# Reading a nanobody interface on an HMA domain

The starting design is a 120-residue nanobody aimed at an HMA domain-containing protein from Pseudomonadota.

Target sequence: MKIEILDIAGPITAEAAEAAGARLKALQGVQHVSFFDAPASLHARLEDIAPTRAELVAVLEQAGVRVEAPRHPHASGSCCGGCGS

Starting nanobody: QVQLQESGGGLVQAGGSLRLSCAASGSFSSILVDGWYRQAPGKQRELLASIFIGGRTAYADSVKDRFTISRDNAKNTVYLQINSLKPEDTAVYYCNSAIFDTGGPLASYWGQGTQVTVSS

Predicted starting complex, target first:
């Protein structure tokens, strides 16, 4: 069991977020989807067999919901541009 | 209205094989993902295998060496080849499909189930 976090690009109404979550729940292996506001994100609880992040994103994009790049374990220590790493 | 019909179940001796079929019929725009579940008496329903629209397959660890999911897009039919059957594979097997309606919600559809019984 794991959680996939899908950060939504741009503003979304609660109604649109709920509809997007329902679309994800129709997919096999998606047990539950929660919407969080500020920043807007969908959190999907996934079984062992589940859609990949790319497949989840594709379903959301078909519904008109854009998703930002995934968060990584490195988010807390990000250093780019001038750091040389 | 979409209808899913399973077939191919039955009684088989341990070590045997069956090929389950699930044919989709009715009015729909596209099938996004097909999968097979099973439920034995007194147990929770278990997801066994999925095949996504792009062809990617995924299997439960318990069955990944013995079961193969495939799909014939021209016939809107998904198959589950189940090999090296064991008595613990005895269950009702269900197909489930997430089907995308044009301009509408993605909806989940279930077949009626087909009984697989494995004797020792």
């Amino acid at each position: 069991m794991k959680i996939e976090i899908l950060d939504i690009a741009g503003p979304i109404t609660a109604e649109a977020a709920e509809a997007a979550g329902a679309r994800l729940k129709a997919l096999q292996g998606v047990q539950h989807v929660s919407f969080f506001d500020a920043p807007a994100s969908l959190h999907a609880r996934l079984e062992d067999i589940a859609p990949t992040r790319a497949e989840l994103v594709a379903v959301l994009e078909q519904a008109g919901v854009r998703v930002e790049a995934p968060r990584h374990p490195h988010a807390s220590g990000s250093c780019c541009g001038g750091c040389g790493s | 209205q979409v209808q899913l019909q399973e077939s191919g179940g039955g009684l088989v001796q341990a070590g045997g094989s069956l090929r389950l079929s699930c044919a989709a019929s009715g009015s729909f725009s596209s099938i996004l993902v097909d999968g097979w579940y099973r439920q034995a008496p007194g147990k929770q329903r278990e997801l066994l295998a999925s095949i996504f629209i792009g062809g990617r397959t995924a299997y439960a660890d318990s069955v990944k060496d013995r079961f193969t999911i495939s799909r014939d897009n021209a016939k809107n039919t998904v198959y589950l080849q189940i090999n090296s059957l064991k008595p613990e594979d005895t269950a009702v097997y269900y197909c489930n499909s997430a089907i995308f309606d044009t301009g509408g919600p993605l909806a989940s559809y279930w077949g009626q189930g087909t009984q697989v019984t494995v004797s020792s």

Structures here are computed, and each verdict on binding is a prediction from a modelled interface, not a measurement. Numbering is sequential along each chain rather than by an antibody scheme. Residues belong to the nanobody unless marked as the target's.

Val33 in CDR1 and framework residues Tyr37 and Leu47 surround target Gln28, which hydrogen-bonds with Asn96 in CDR3. In CDR2, Phe52 rests on target Pro51 and Glu55, while Arg56 forms a salt bridge with that glutamate and a hydrogen bond to the backbone of target Ala50. Leu32 and Leu106 lie against target Leu27.

Each mutant is compared with the parent, the best design so far.

## Asp34Thr, Tyr59Phe, Phe100Tyr

Threonine in place of Asp34, phenylalanine in place of Tyr59 and tyrosine in place of Phe100 make a better predicted binder. Positions 34 and 59 stay peripheral, but the CDR3 ring at 100, which only grazed target Arg23 and Gln62, now settles on that glutamine. Leu106 gains target Val59, and Ser108 gains target Ala26. The swaps share the credit, and this mutant becomes the parent.

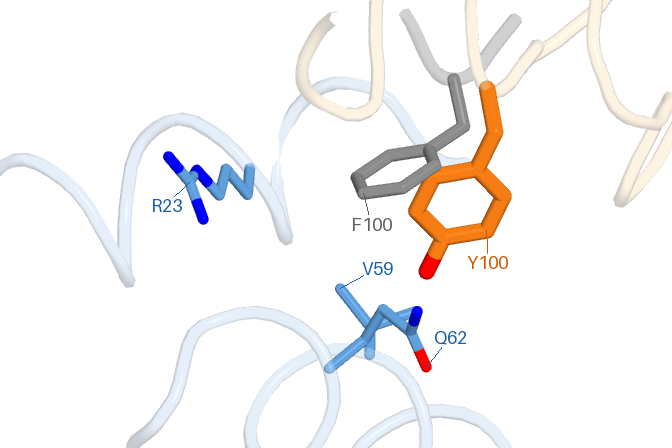
Tyrosine in place of Phe100 near target Arg23, Val59 and Gln62, with the old side chain gray, the new orange and the target blue. In every panel, a dashed line is a polar contact in that particular model; the text goes by what most predictions agree on, which may be fewer bonds.

## Thr34Asp, Phe52Ser, Ala58Glu

With aspartate in place of Thr34, serine in place of Phe52 and glutamate in place of Ala58, the mutant is far less likely to bind, by the model. No reliable pose emerges. Plausibly, serine cannot cover target Pro51 as the ring does, and glutamate brings an unwelcome charge to target Ile49.

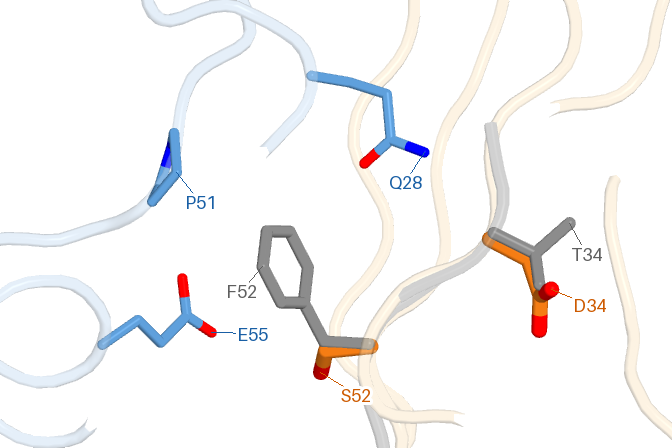
Ser52 and Asp34 overlaid on the parent's pose, near target Gln28, Pro51 and Glu55.

## Tyr100Thr

Threonine in place of Tyr100 gives a poorer predicted binder. Apparently too short to reach target Gln62, it merely brushes target Arg23. Leu32 shifts from target Leu27 to Gln62, and Leu106 loses target Val59.

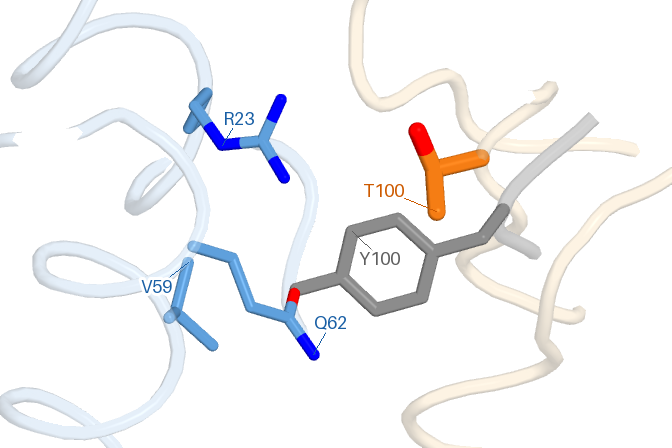
Threonine in place of Tyr100, near target Arg23, Val59 and Gln62.

## Arg56Leu, Phe59Met, Tyr100Thr

Leucine in place of Arg56, methionine in place of Phe59 and threonine in place of Tyr100 yield a much poorer predicted binder, with no dependable pose. Thr100 alone still docks, so the other swaps probably add damage. Leucine can supply neither the arginine's salt bridge nor its hydrogen bond.

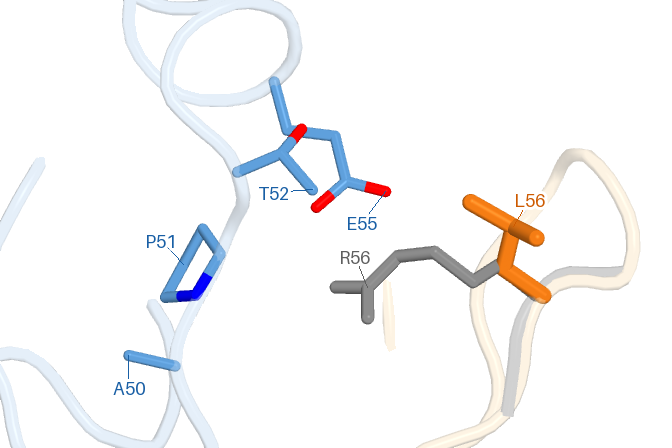
Leu56 overlaid on the parent's pose, near target Ala50, Thr52 and Glu55.

## Gly35Ser, Phe52Ile

The model finds binding far less likely with serine in place of Gly35 and isoleucine in place of Phe52. It cannot place the nanobody confidently. Serine may crowd target Gln28, and isoleucine, though hydrophobic, offers target Pro51 no flat face.

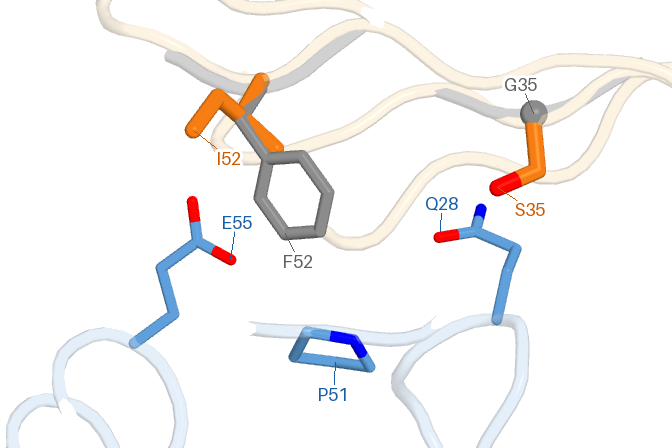
Ile52 and Ser35 overlaid on the parent's pose, near target Gln28, Pro51 and Glu55.

## Val33Lys

Lysine in place of Val33 makes a far poorer predicted binder. Valine sits snugly against target Gln28; a long, charged chain probably cannot fit there, and the pose becomes uncertain.

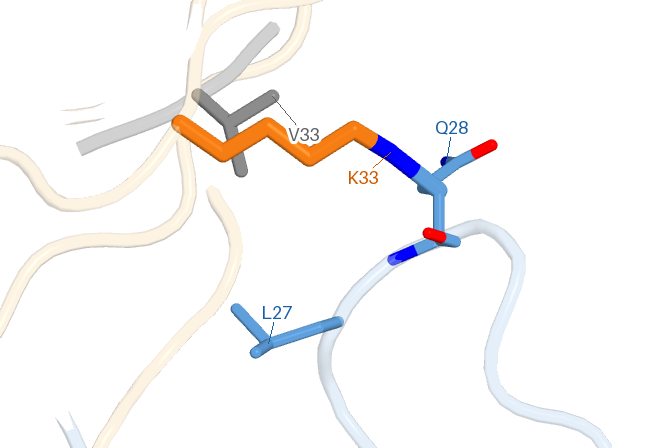
Lysine in place of Val33, near target Leu27 and Gln28.

## Leu32Trp, Phe52His, Pro105Leu

Tryptophan in place of Leu32, histidine in place of Phe52 and leucine in place of Pro105 leave the mutant much less likely to bind, by the model. No convincing complex forms. Added bulk at target Leu27, a more polar ring on target Pro51 or a looser CDR3 could each contribute.

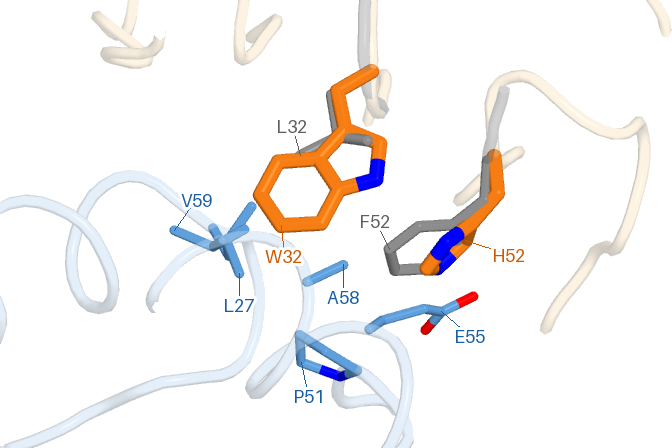
His52 and Trp32 overlaid on the parent's pose, near target Leu27, Pro51 and Glu55.

## Tyr100Phe

With phenylalanine in place of Tyr100, the design is a much poorer predicted binder and lacks a trustworthy pose. Only a hydroxyl is lost, which may suit polar target Gln62. Yet the starting design docks with Phe100, so the contacts do not explain a drop this large.

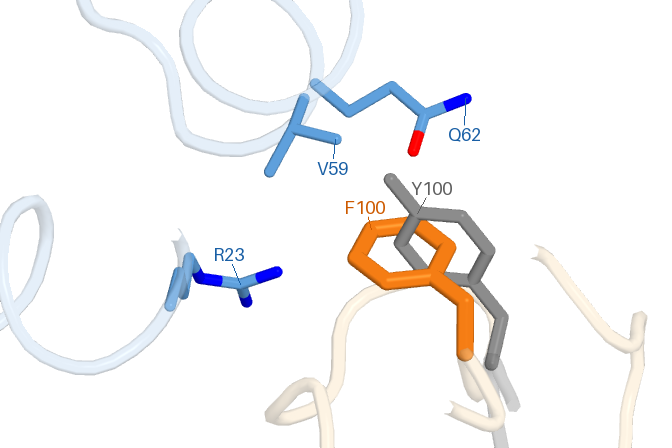
Phenylalanine in place of Tyr100, near target Arg23, Val59 and Gln62.

## Phe52Val

Valine in place of Phe52 makes binding far less likely, by the model. This swap isolates the ring: without it the pose is unresolved, suggesting that a small branched chain cannot span target Pro51 and Glu55.

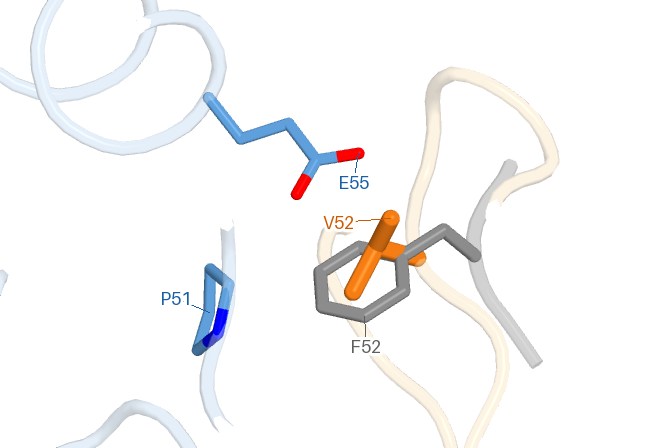
Valine in place of Phe52, near target Pro51 and Glu55.

## Gly35Arg, Phe59Tyr

Arginine in place of Gly35 and tyrosine in place of Phe59 produce a far poorer predicted binder with no settled pose. Tyr59 is tolerated in the starting design, so suspicion falls on arginine, which may lack room beside target Gln28.

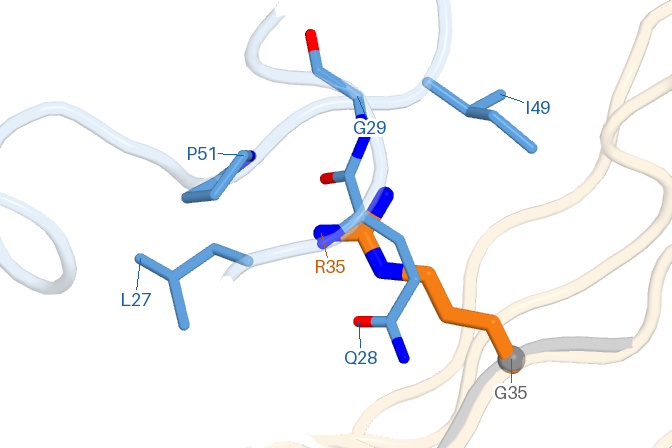
Arg35 overlaid on the parent's pose, near target Gln28, Ile49 and Pro51.

## Pro105Ile, Ser108Arg

Given isoleucine in place of Pro105 and arginine in place of Ser108, the model rates binding much less likely. Docking becomes unreliable. Proline scarcely meets target Arg23 but may shape CDR3, while arginine may overfill serine's spot against target Ala26.

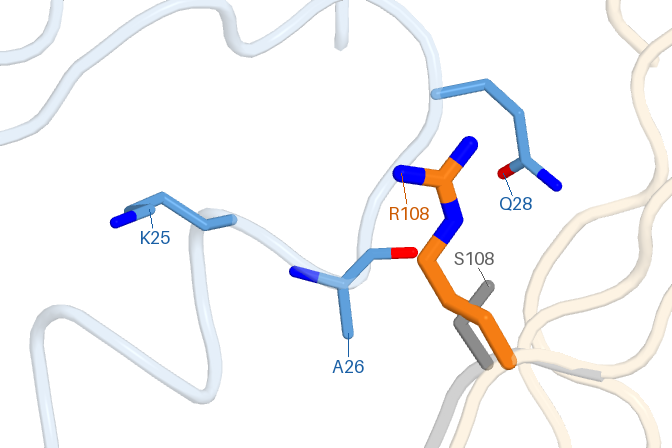
Arginine in place of Ser108, near target Lys25, Ala26 and Gln28.

## Leu106Lys

Lysine in place of Leu106 is a far poorer predicted binder than the parent. Leucine covers nonpolar target Ala26 and Val59, and the cost of burying a charge there could explain why no firm pose remains.

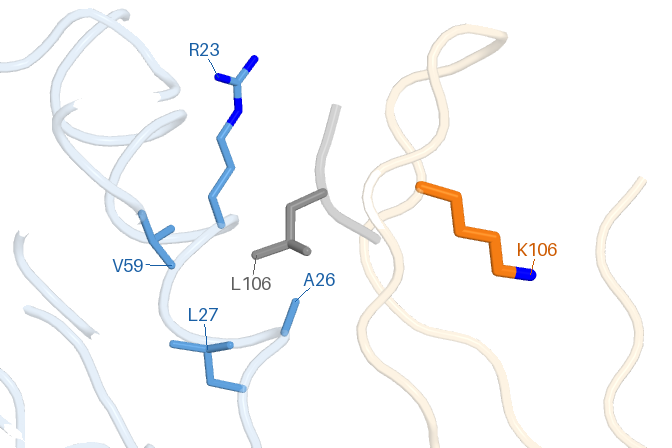
Lys106 overlaid on the parent's pose, near target Arg23, Ala26, Leu27 and Val59.

## Val33Ser

Serine in place of Val33 makes a far better predicted binder. Valine only presses against target Gln28, whereas serine hydrogen-bonds to it, and Ser50 now does too. Phe52 extends its contacts to target Ile49 and Ala50, although Leu32 loosens from target Leu27. A small polar partner seems to suit the enclosed glutamine. This mutant is the new parent.

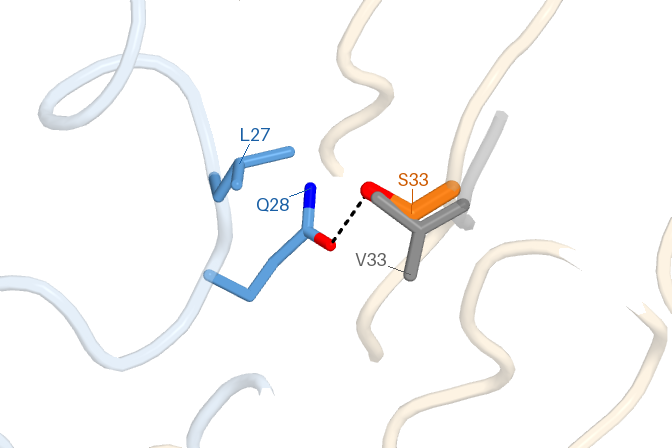
Serine in place of Val33, near target Leu27 and Gln28.

## Ser33Arg

With arginine in place of Ser33, binding is much less likely, by the model. No clear pose survives. Arginine can donate hydrogen bonds too, but like lysine it is probably too large, or too charged, for the space by target Gln28.

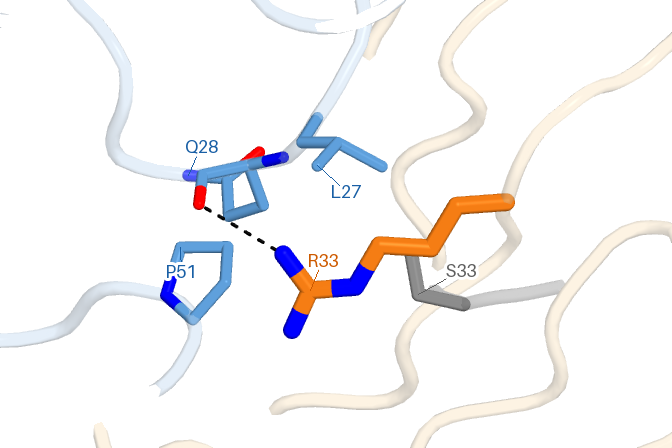
Arginine in place of Ser33, near target Leu27, Gln28 and Pro51.

## Leu32Tyr, Phe52Gly

Tyrosine in place of Leu32 and glycine in place of Phe52 give a poorer predicted binder. Position 52 loses all steady contact, Ser50 releases target Gln28 and Leu106 trades target Ala26 for Leu27. However, Tyr32 rests on target Leu27 and Val59, which leucine only skimmed, and hydrogen-bonds to the backbone of target Glu55. That may partly offset the missing ring.

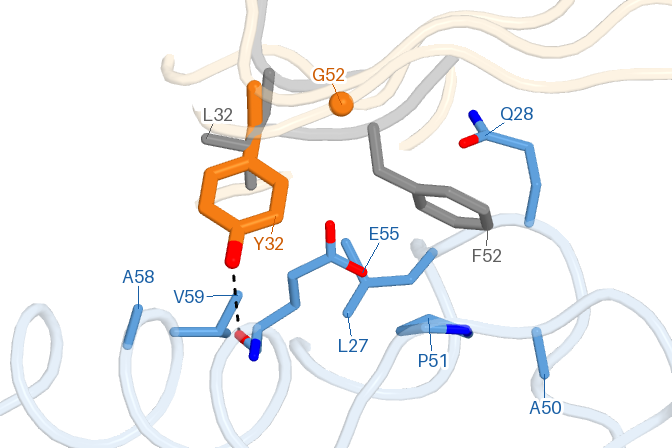
Gly52 and Tyr32, near target Leu27, Pro51, Glu55 and Val59.

## Ser50Gly, Ile53Met

Glycine in place of Ser50 and methionine in place of Ile53, both in CDR2, make binding more likely, by the model. Position 50 gives up its hydrogen bond to target Gln28, methionine keeps isoleucine's contact with target Glu55, and Leu106 gains target Leu27. These contacts do not clearly explain the gain or separate the swaps. Both pass into the new parent.

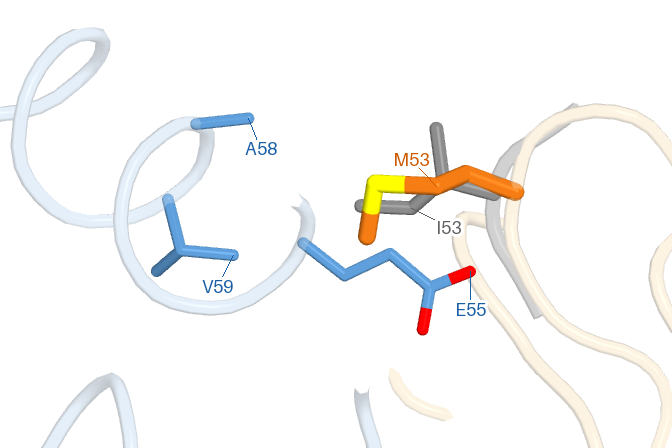
Methionine in place of Ile53, near target Glu55, Ala58 and Val59.

## Ser33Pro, Arg56Met, Ser97His

Proline in place of Ser33, methionine in place of Arg56 and histidine in place of Ser97 make a much poorer predicted binder, with no credible pose. The swaps remove polar partners of target Gln28, Ala50 and Glu55, and histidine may crowd the glutamine.

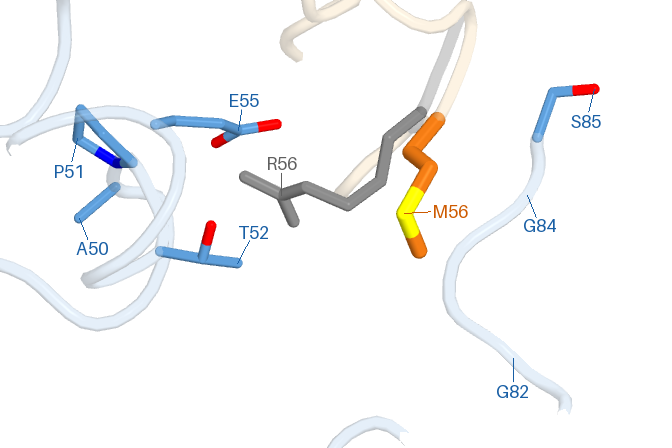
Met56 overlaid on the parent's pose, near target Ala50, Thr52 and Glu55.

## Arg56Val, Leu106Tyr, Ser108Gln

Valine in place of Arg56, tyrosine in place of Leu106 and glutamine in place of Ser108 leave binding far less likely, by the model. The pose is uncertain. Valine cannot form the salt bridge to target Glu55, and the two larger CDR3 residues may clash around target Ala26.

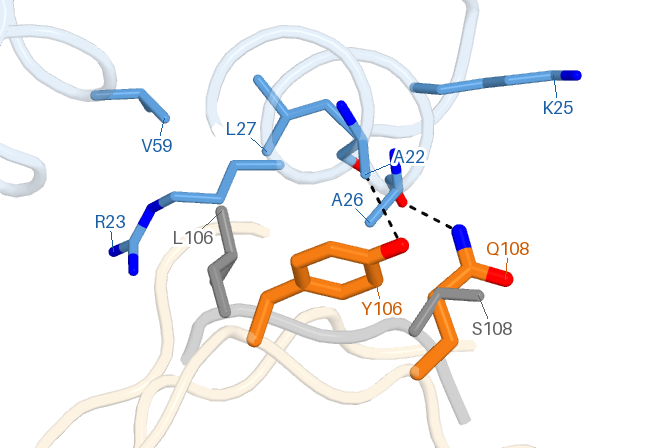
Tyr106 and Gln108, near target Arg23, Ala26, Leu27 and Val59.

## What the target wants

The best design carries Ser33, Thr34, Gly50, Met53, Phe59 and Tyr100. It is a far better predicted binder than the start, with a confidently modelled interface.

Final nanobody: QVQLQESGGGLVQAGGSLRLSCAASGSFSSILSTGWYRQAPGKQRELLAGIFMGGRTAFADSVKDRFTISRDNAKNTVYLQINSLKPEDTAVYYCNSAIYDTGGPLASYWGQGTQVTVSS

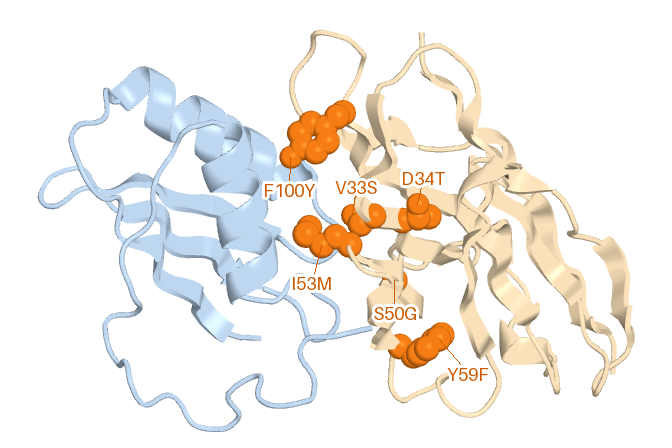
The final complex, with the target pale blue, the nanobody pale orange and side chains differing from the start as orange spheres.

The predictions favor a close, partly polar enclosure for target Gln28: a small hydrogen-bonding serine at 33, supported by Asn96, Tyr37 and Leu47. They favor phenylalanine at 52 across target Ile49, Ala50, Pro51 and Glu55, with Arg56 pairing with that glutamate, although Arg56 is only ever replaced alongside other swaps. On the target's helices, they favor hydrophobic Leu106 over Ala26 and Val59, and Tyr100 against Gln62.

They argue against long, charged chains at 33, lysine at 106 and losing the ring at 52. Less certainly, they also favor keeping positions 35, 58 and 108 small.